# Mutating a nanobody against a BrnT family toxin

The target is a BrnT family toxin from Luteibacter.

Target sequence: MTGPRFEWDDEKARKNLSKHGITFTSAAEVFKDAWVLEEPDDRDYSEHRHIAIGVANRQTLFVVFTPRGESIRLISARKAARHEFTRYWNNRLLHA

Starting nanobody, numbered sequentially along the chain: QVQLVESGGGLVQPGGSLRLSCAASGFTSSLYAMAWFRQAPGKEREGVSWLKVFFGVTTYVDSVKDRFTISRHNANNTVYLQMNMLKPEDTAIYYCAALSEFRSIIGRSNYDYWGQGTQVTVSS

Folding the sequences together gives this model.
């Protein structure tokens, strides 16, 4: 099973790497985390954005994405802020 | 019509094994996740094991880790739960659940589809 295809705008990926130090190829690994928090981003209803908070390469990341059929379009990725990190780990401890 | 049907429950002695099956039918799109939940008498329904279908990623609640194995047959959307070294504490109704949307697979409230459950009883 190869899983969903990942896609992104190359210019946004380069800007994201420059700004946050996170490549989109590494950010995609968040979706292999069984404990990832995924939810619609109600703040931006016009693009139907989703957020994922999960672990990739021993880092807790915050990833913005849009589902595209069976593909996932990555929009941005950064290290999780403190409250996002806490939310992820509390959920994992509660359900583990 | 979408349907999940569990089978394989029964009565077993402590230390024994059972294999649960969940047959999923009627889905028009690929499933994102399938999972097993259980509910013991007087307790809330809790997650047991989870499978991200496309990634083949599996995880388990700590109390069943190394004893239970979730697996899937690609061709027919059938999910299994192999339960080994069963304990009286594993006694519960076991439910299969399926999720077709991109949402966290862990929380029971995110699952759209549920089977009717199969009883597992572990007793001397």

All structures and binding effects here come from computer prediction, not laboratory measurement.

## Design 1

Problem: The starting nanobody is our reference. What happens on mutating lysine 52 to arginine and phenylalanine 55 to glutamate in CDR2, and isoleucine 106 to proline in CDR3?

Solution: The design is predicted to bind much worse. In the reference, Lys52 forms a salt bridge with target Glu38, Phe55 rests against target Pro4, Phe6, Phe31 and Lys32, and Ile106 meets target Trp35 and His95. The mutant has no reliable placement, so the cause is unclear.

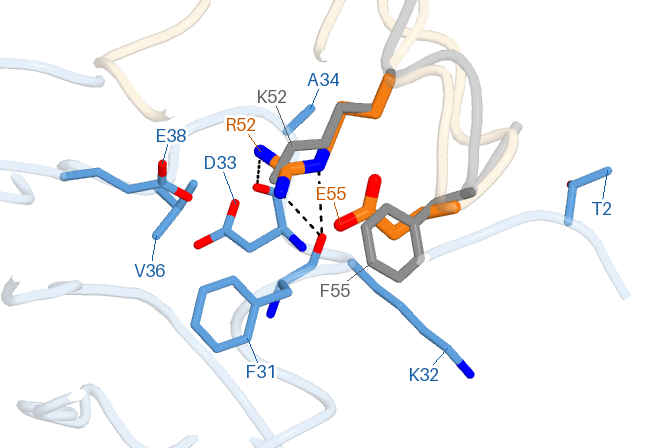
Phenylalanine 55 to glutamate and lysine 52 to arginine near target Phe31 and Glu38, with old side chains gray, new ones orange and target residues blue. In every panel, a dashed line is a polar contact in that particular model; some don't hold up in repeat predictions, and the text doesn't count them.

## Design 2

Problem: What about lysine 52 to arginine, phenylalanine 54 to leucine (CDR2) and serine 104 to asparagine (CDR3)?

Solution: This one is predicted to bind better and becomes the reference. Arg52 keeps the Glu38 salt bridge and trades lysine's hydrogen bond to the target's Phe31 backbone for bonds at Ala34 and Val36. Leu54 and Asn104 touch the target more lightly than their predecessors. Arginine's branched hydrogen-bond donors may therefore explain the gain, though it is not tested alone.

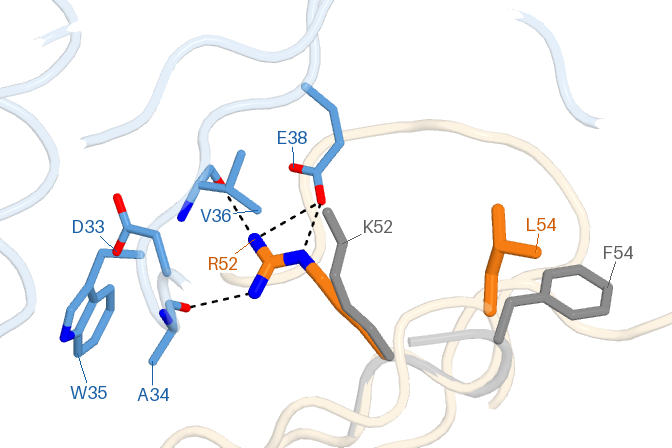
Lysine 52 to arginine and phenylalanine 54 to leucine near target Ala34, Val36 and Glu38, with the old binder overlaid on the new pose.

## Design 3

Problem: How does CDR3 take phenylalanine 102 to arginine, isoleucine 106 to proline and serine 109 to glutamate?

Solution: Predicted binding is much worse. The reference's Phe102 lies against target Glu38, His50, Ile51 and Phe65, while Ser109 has no consistent contact. With the mutant's position uncertain, contacts cannot explain the loss.

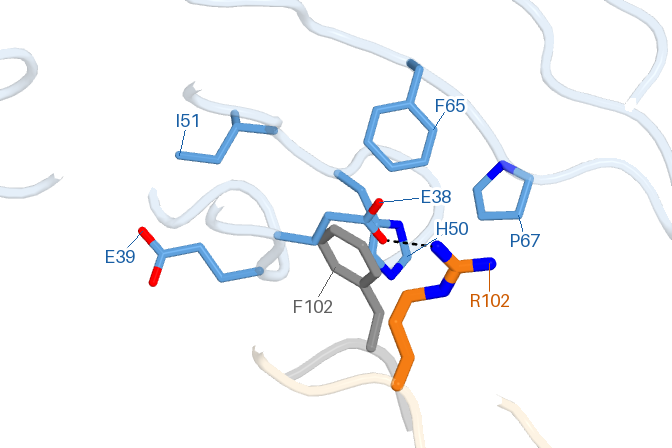
Phenylalanine 102 to arginine beside target Glu38, His50 and Phe65.

## Design 4

Problem: What follows from tyrosine 32 to threonine (CDR1), arginine 52 to serine and isoleucine 106 to leucine?

Solution: The nanobody is predicted to bind much worse, with no dependable pose. Tyr32 and Arg52 both engage target Glu38 in the reference, and their short replacements probably cannot reach it.

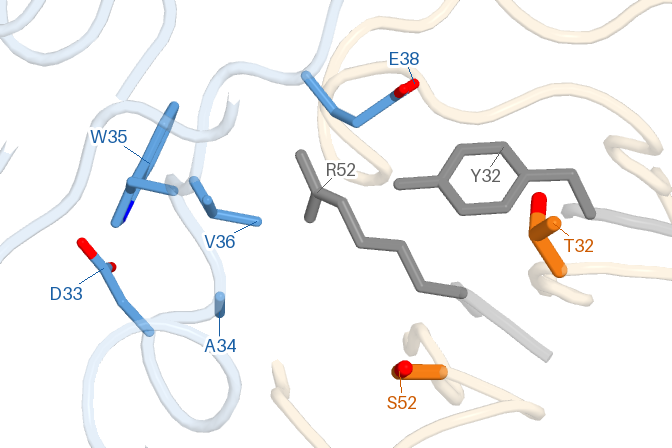
Arginine 52 to serine and tyrosine 32 to threonine near target Val36 and Glu38.

## Design 5

Problem: Suppose we mutate threonine 59 to proline (CDR2), with phenylalanine 102 to tyrosine and isoleucine 105 to arginine (CDR3)?

Solution: The model predicts much worse binding and settles on no pose. The reference's Thr59 hydrogen-bonds to the target's Ala34 backbone and touches Trp35, whereas Ile105 only grazes Glu38. Proline has no hydrogen-bond donor, which may contribute.

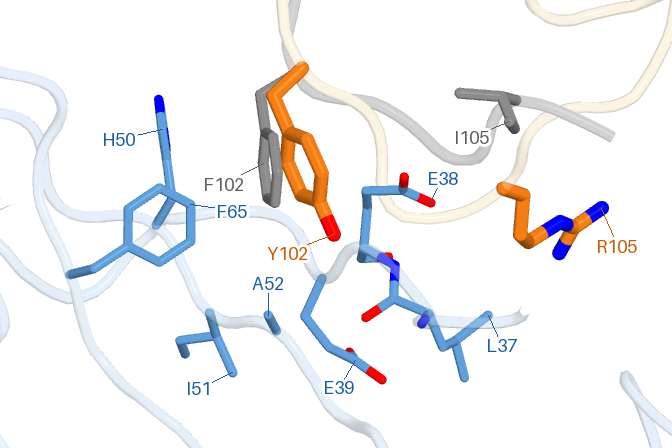
Phenylalanine 102 to tyrosine and isoleucine 105 to arginine, overlaid on the reference pose near target Glu38 and His50.

## Design 6

Problem: What do leucine 54 to threonine, threonine 58 to tryptophan (CDR2) and isoleucine 106 to asparagine do?

Solution: Together they are predicted to bind much worse, and the placement is unreliable. Leu54 and Thr58 only brush the target in the reference. Polar asparagine may be a poor substitute for Ile106 against the rings of target Trp35 and His95.

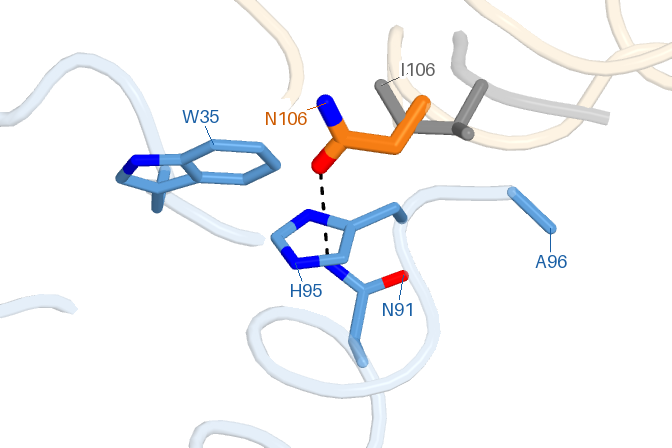
Isoleucine 106 to asparagine beside target Trp35 and His95.

## Design 7

Problem: How does CDR2 respond to phenylalanine 55 to tryptophan, valine 57 to aspartate and threonine 59 to isoleucine?

Solution: Much worse binding is predicted, without a trustworthy pose. The reference's Phe55 covers target Phe31, Val36, Phe65 and Ile72, and Val57 sits against target Lys32 and Ala34. A charge at this nonpolar valine contact could be costly, as could losing Thr59's hydroxyl.

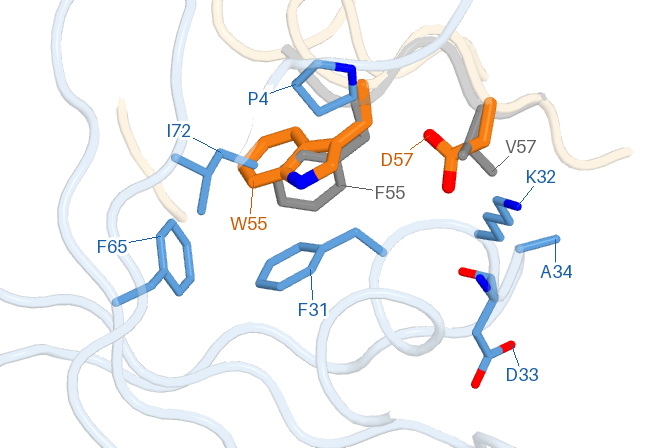
Phenylalanine 55 to tryptophan and valine 57 to aspartate, overlaid on the reference pose near target Phe31, Lys32 and Ala34.

## Design 8

Problem: What if we combine arginine 52 to tyrosine, phenylalanine 102 to histidine and isoleucine 105 to histidine?

Solution: This combination is predicted to bind much worse and lacks a clear pose. Neutral tyrosine cannot reproduce Arg52's salt bridge with target Glu38, and the usually uncharged histidines seem unlikely to compensate.

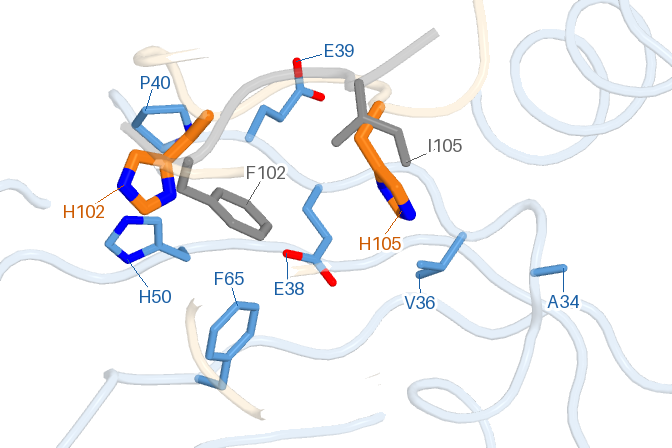
Phenylalanine 102 to histidine and isoleucine 105 to histidine near target Glu38, His50 and Phe65.

## Design 9

Problem: And tyrosine 32 to glutamine, arginine 52 to tyrosine and threonine 58 to valine?

Solution: Again the prediction is much worse binding, with uncertain placement. As in design 4, both Tyr32 and Arg52 go, plausibly leaving target Glu38 short of polar partners.

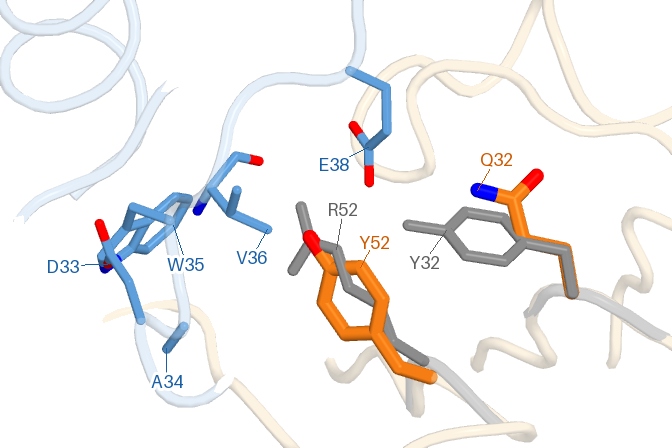
Arginine 52 to tyrosine and tyrosine 32 to glutamine, overlaid on the reference pose near target Val36 and Glu38.

## Design 10

Problem: Where do arginine 52 to glycine, phenylalanine 102 to tyrosine and arginine 103 to leucine (CDR3) lead?

Solution: They lead to much worse predicted binding and no firm pose. Glycine has no side chain to make Arg52's bonds, and Arg103 skims target Glu38 in the reference. Removing two positive charges beside that acid may be the trouble.

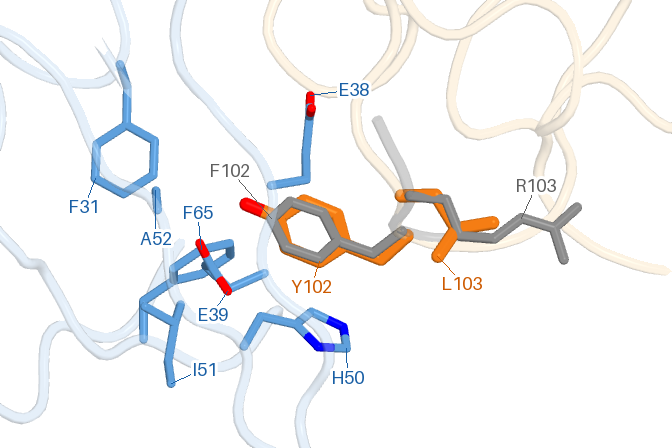
Phenylalanine 102 to tyrosine and arginine 103 to leucine, overlaid on the reference pose near target Glu38 and His50.

## Design 11

Problem: What comes of arginine 52 to proline, threonine 58 to arginine and asparagine 104 to tyrosine?

Solution: The mutant is predicted to bind much worse and cannot be placed reliably. The reference's Asn104 lightly touches target Leu37, Glu38 and Asn91, where tyrosine might be too bulky. Proline also forfeits Arg52's bonds and could distort CDR2.

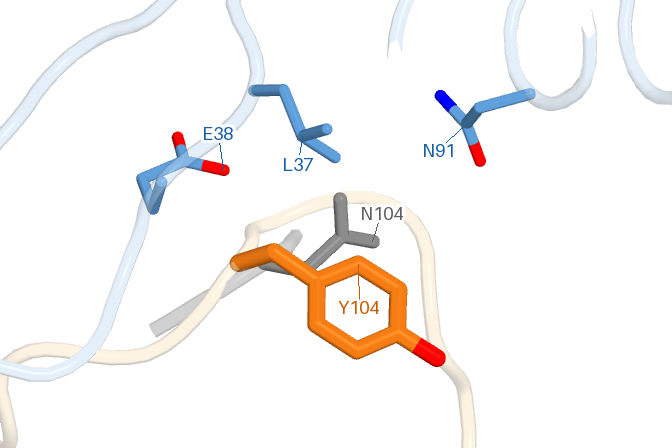
Asparagine 104 to tyrosine, overlaid on the reference pose near target Leu37, Glu38 and Asn91.

## Design 12

Problem: How do arginine 52 to phenylalanine, arginine 103 to asparagine and isoleucine 105 to leucine fare?

Solution: Binding is predicted to be much worse, with no convincing pose. Phenylalanine offers no hydrogen bonds to the target backbone that Arg52 engages, and two positive charges near Glu38 disappear. Either could matter.

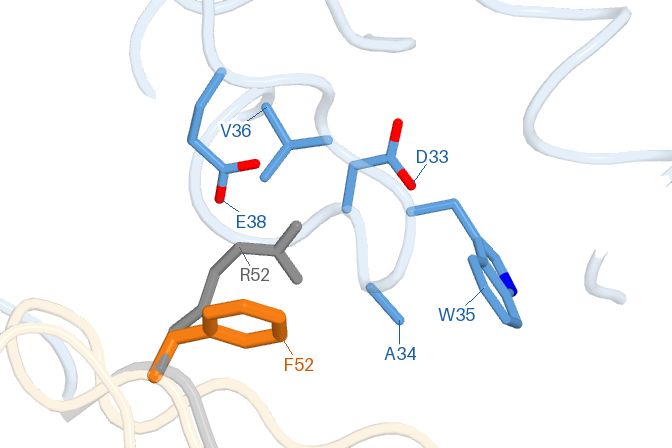
Arginine 52 to phenylalanine, overlaid on the reference pose near target Ala34, Val36 and Glu38.

## Design 13

Problem: What happens with phenylalanine 55 to glutamate, phenylalanine 102 to arginine and isoleucine 106 to proline?

Solution: The design is predicted to bind much better and becomes the reference. Where Phe102 only packed, Arg102 forms a salt bridge with target Glu38 while lying against His50, Phe65 and Pro67. Arg52 gives up that bridge and moves its hydrogen bonds to the target's Phe31 and Asp33 backbone. Pro106 keeps isoleucine's contacts, and binder Trp50 now meets target Trp35.

Glu55 exchanges phenylalanine's hydrophobic contacts for one with target Pro4 and sits close to the like-charged Glu38, a repulsion the arginines may offset. All three mutations appeared in design 1 or 3, so their value seems to depend on their surroundings.

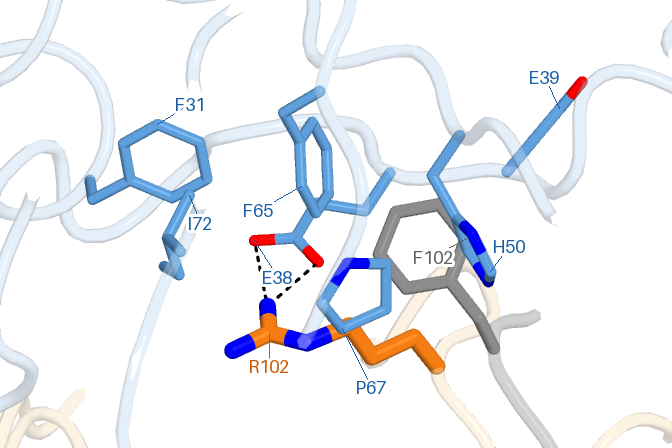
Phenylalanine 102 to arginine among target Glu38, His50, Phe65 and Pro67.

## Design 14

Problem: What about serine 100 to arginine, isoleucine 105 to threonine and glycine 107 to alanine, all in CDR3?

Solution: Predicted binding is better, making this the reference. The contacts do not show why. Binder positions 100 and 105 have no consistent target contact before or after, and Ala107 grazes target His95 as glycine did. Binder Asp62 even loses a backbone hydrogen bond with target Ala96.

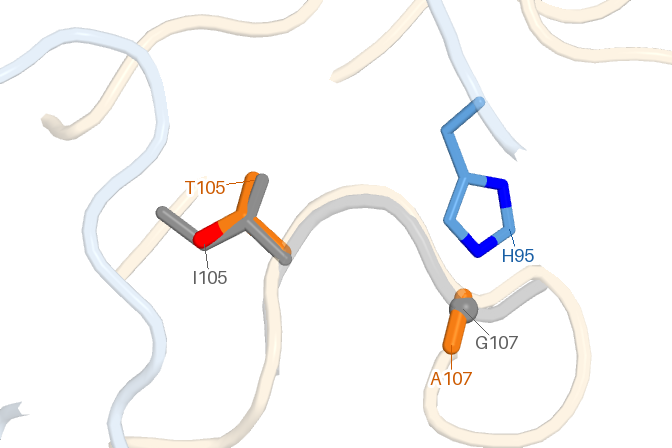
Glycine 107 to alanine and isoleucine 105 to threonine, shown with target His95.

## Design 15

Problem: What results from tyrosine 32 to lysine, arginine 103 to glutamate and asparagine 104 to isoleucine?

Solution: The model predicts much worse binding and gives no reliable pose. In the reference, Tyr32 hydrogen-bonds to target Glu38, while Asn104 bonds to target Asn91 and pairs backbones with Glu38. Isoleucine's side chain cannot hydrogen-bond, and Glu103 may repel Glu38.

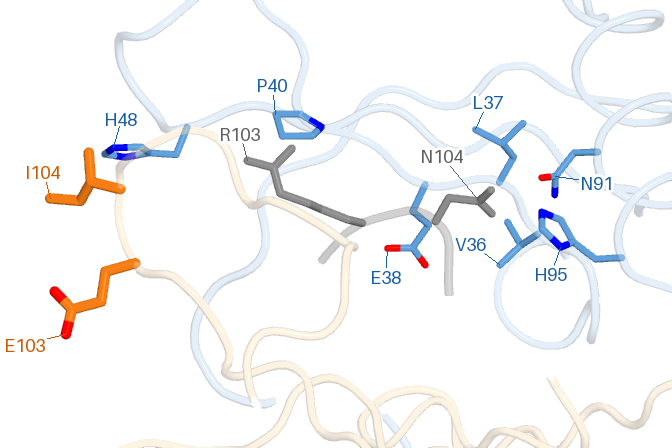
Asparagine 104 to isoleucine and arginine 103 to glutamate, overlaid on the reference pose near target Glu38 and Asn91.

## Design 16

Problem: How does the nanobody take glutamate 55 to aspartate, threonine 58 to valine and arginine 103 to isoleucine?

Solution: It is predicted to bind much worse, with its placement unresolved. Shorter aspartate may lose Glu55's contact with target Pro4, and Arg103's charge near Glu38 is gone. Thr58 merely brushes target Ala34 in the reference.

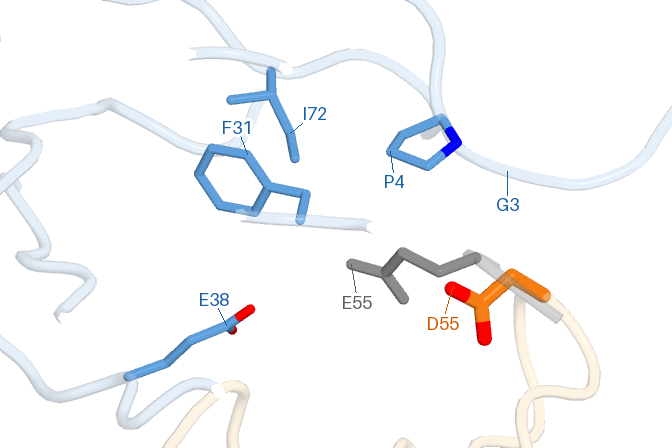
Glutamate 55 to aspartate near target Pro4 and Glu38.

## What this target wants

Design 14 is the best overall, carrying the mutations of designs 2, 13 and 14. It is predicted to bind much better than the start, with a confidently modelled interface.

Final sequence: QVQLVESGGGLVQPGGSLRLSCAASGFTSSLYAMAWFRQAPGKEREGVSWLRVLEGVTTYVDSVKDRFTISRHNANNTVYLQMNMLKPEDTAIYYCAALRERRNTPARSNYDYWGQGTQVTVSS

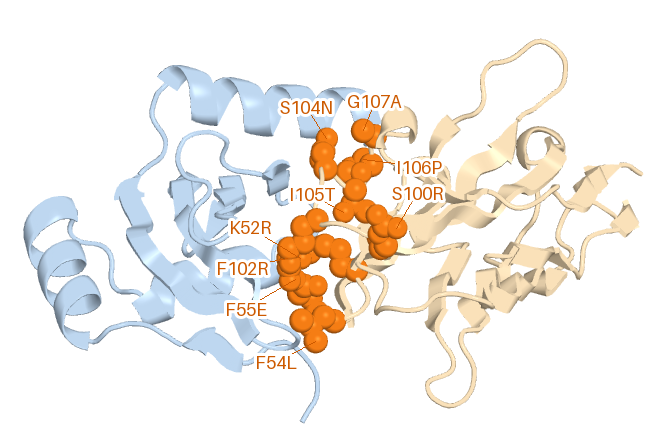
The final complex, with the target pale blue, the binder pale orange and side chains that differ from the start as orange spheres.

The predictions favor surrounding target Glu38 with polar partners: Tyr32's hydroxyl, Arg102's charge and Asn104's backbone. They also favor donors for the target's backbone, with Arg52 reaching Phe31 and Asp33, and Thr59 reaching Ala34. Nonpolar binder side chains complete the interface: Trp50 and Pro106 on target Trp35, Val57 on Lys32 and Ala34, and Leu54 on Gly3 and Pro4.

They argue against uncharged replacements for Arg52, and against replacing Tyr32, Thr58, Thr59, Arg103 or Asn104, since every such design has much worse predicted binding. Mutations always come in threes here, so these preferences remain inferences. Glu55, Arg102 and Pro106 are favored as a set, and are best carried over together.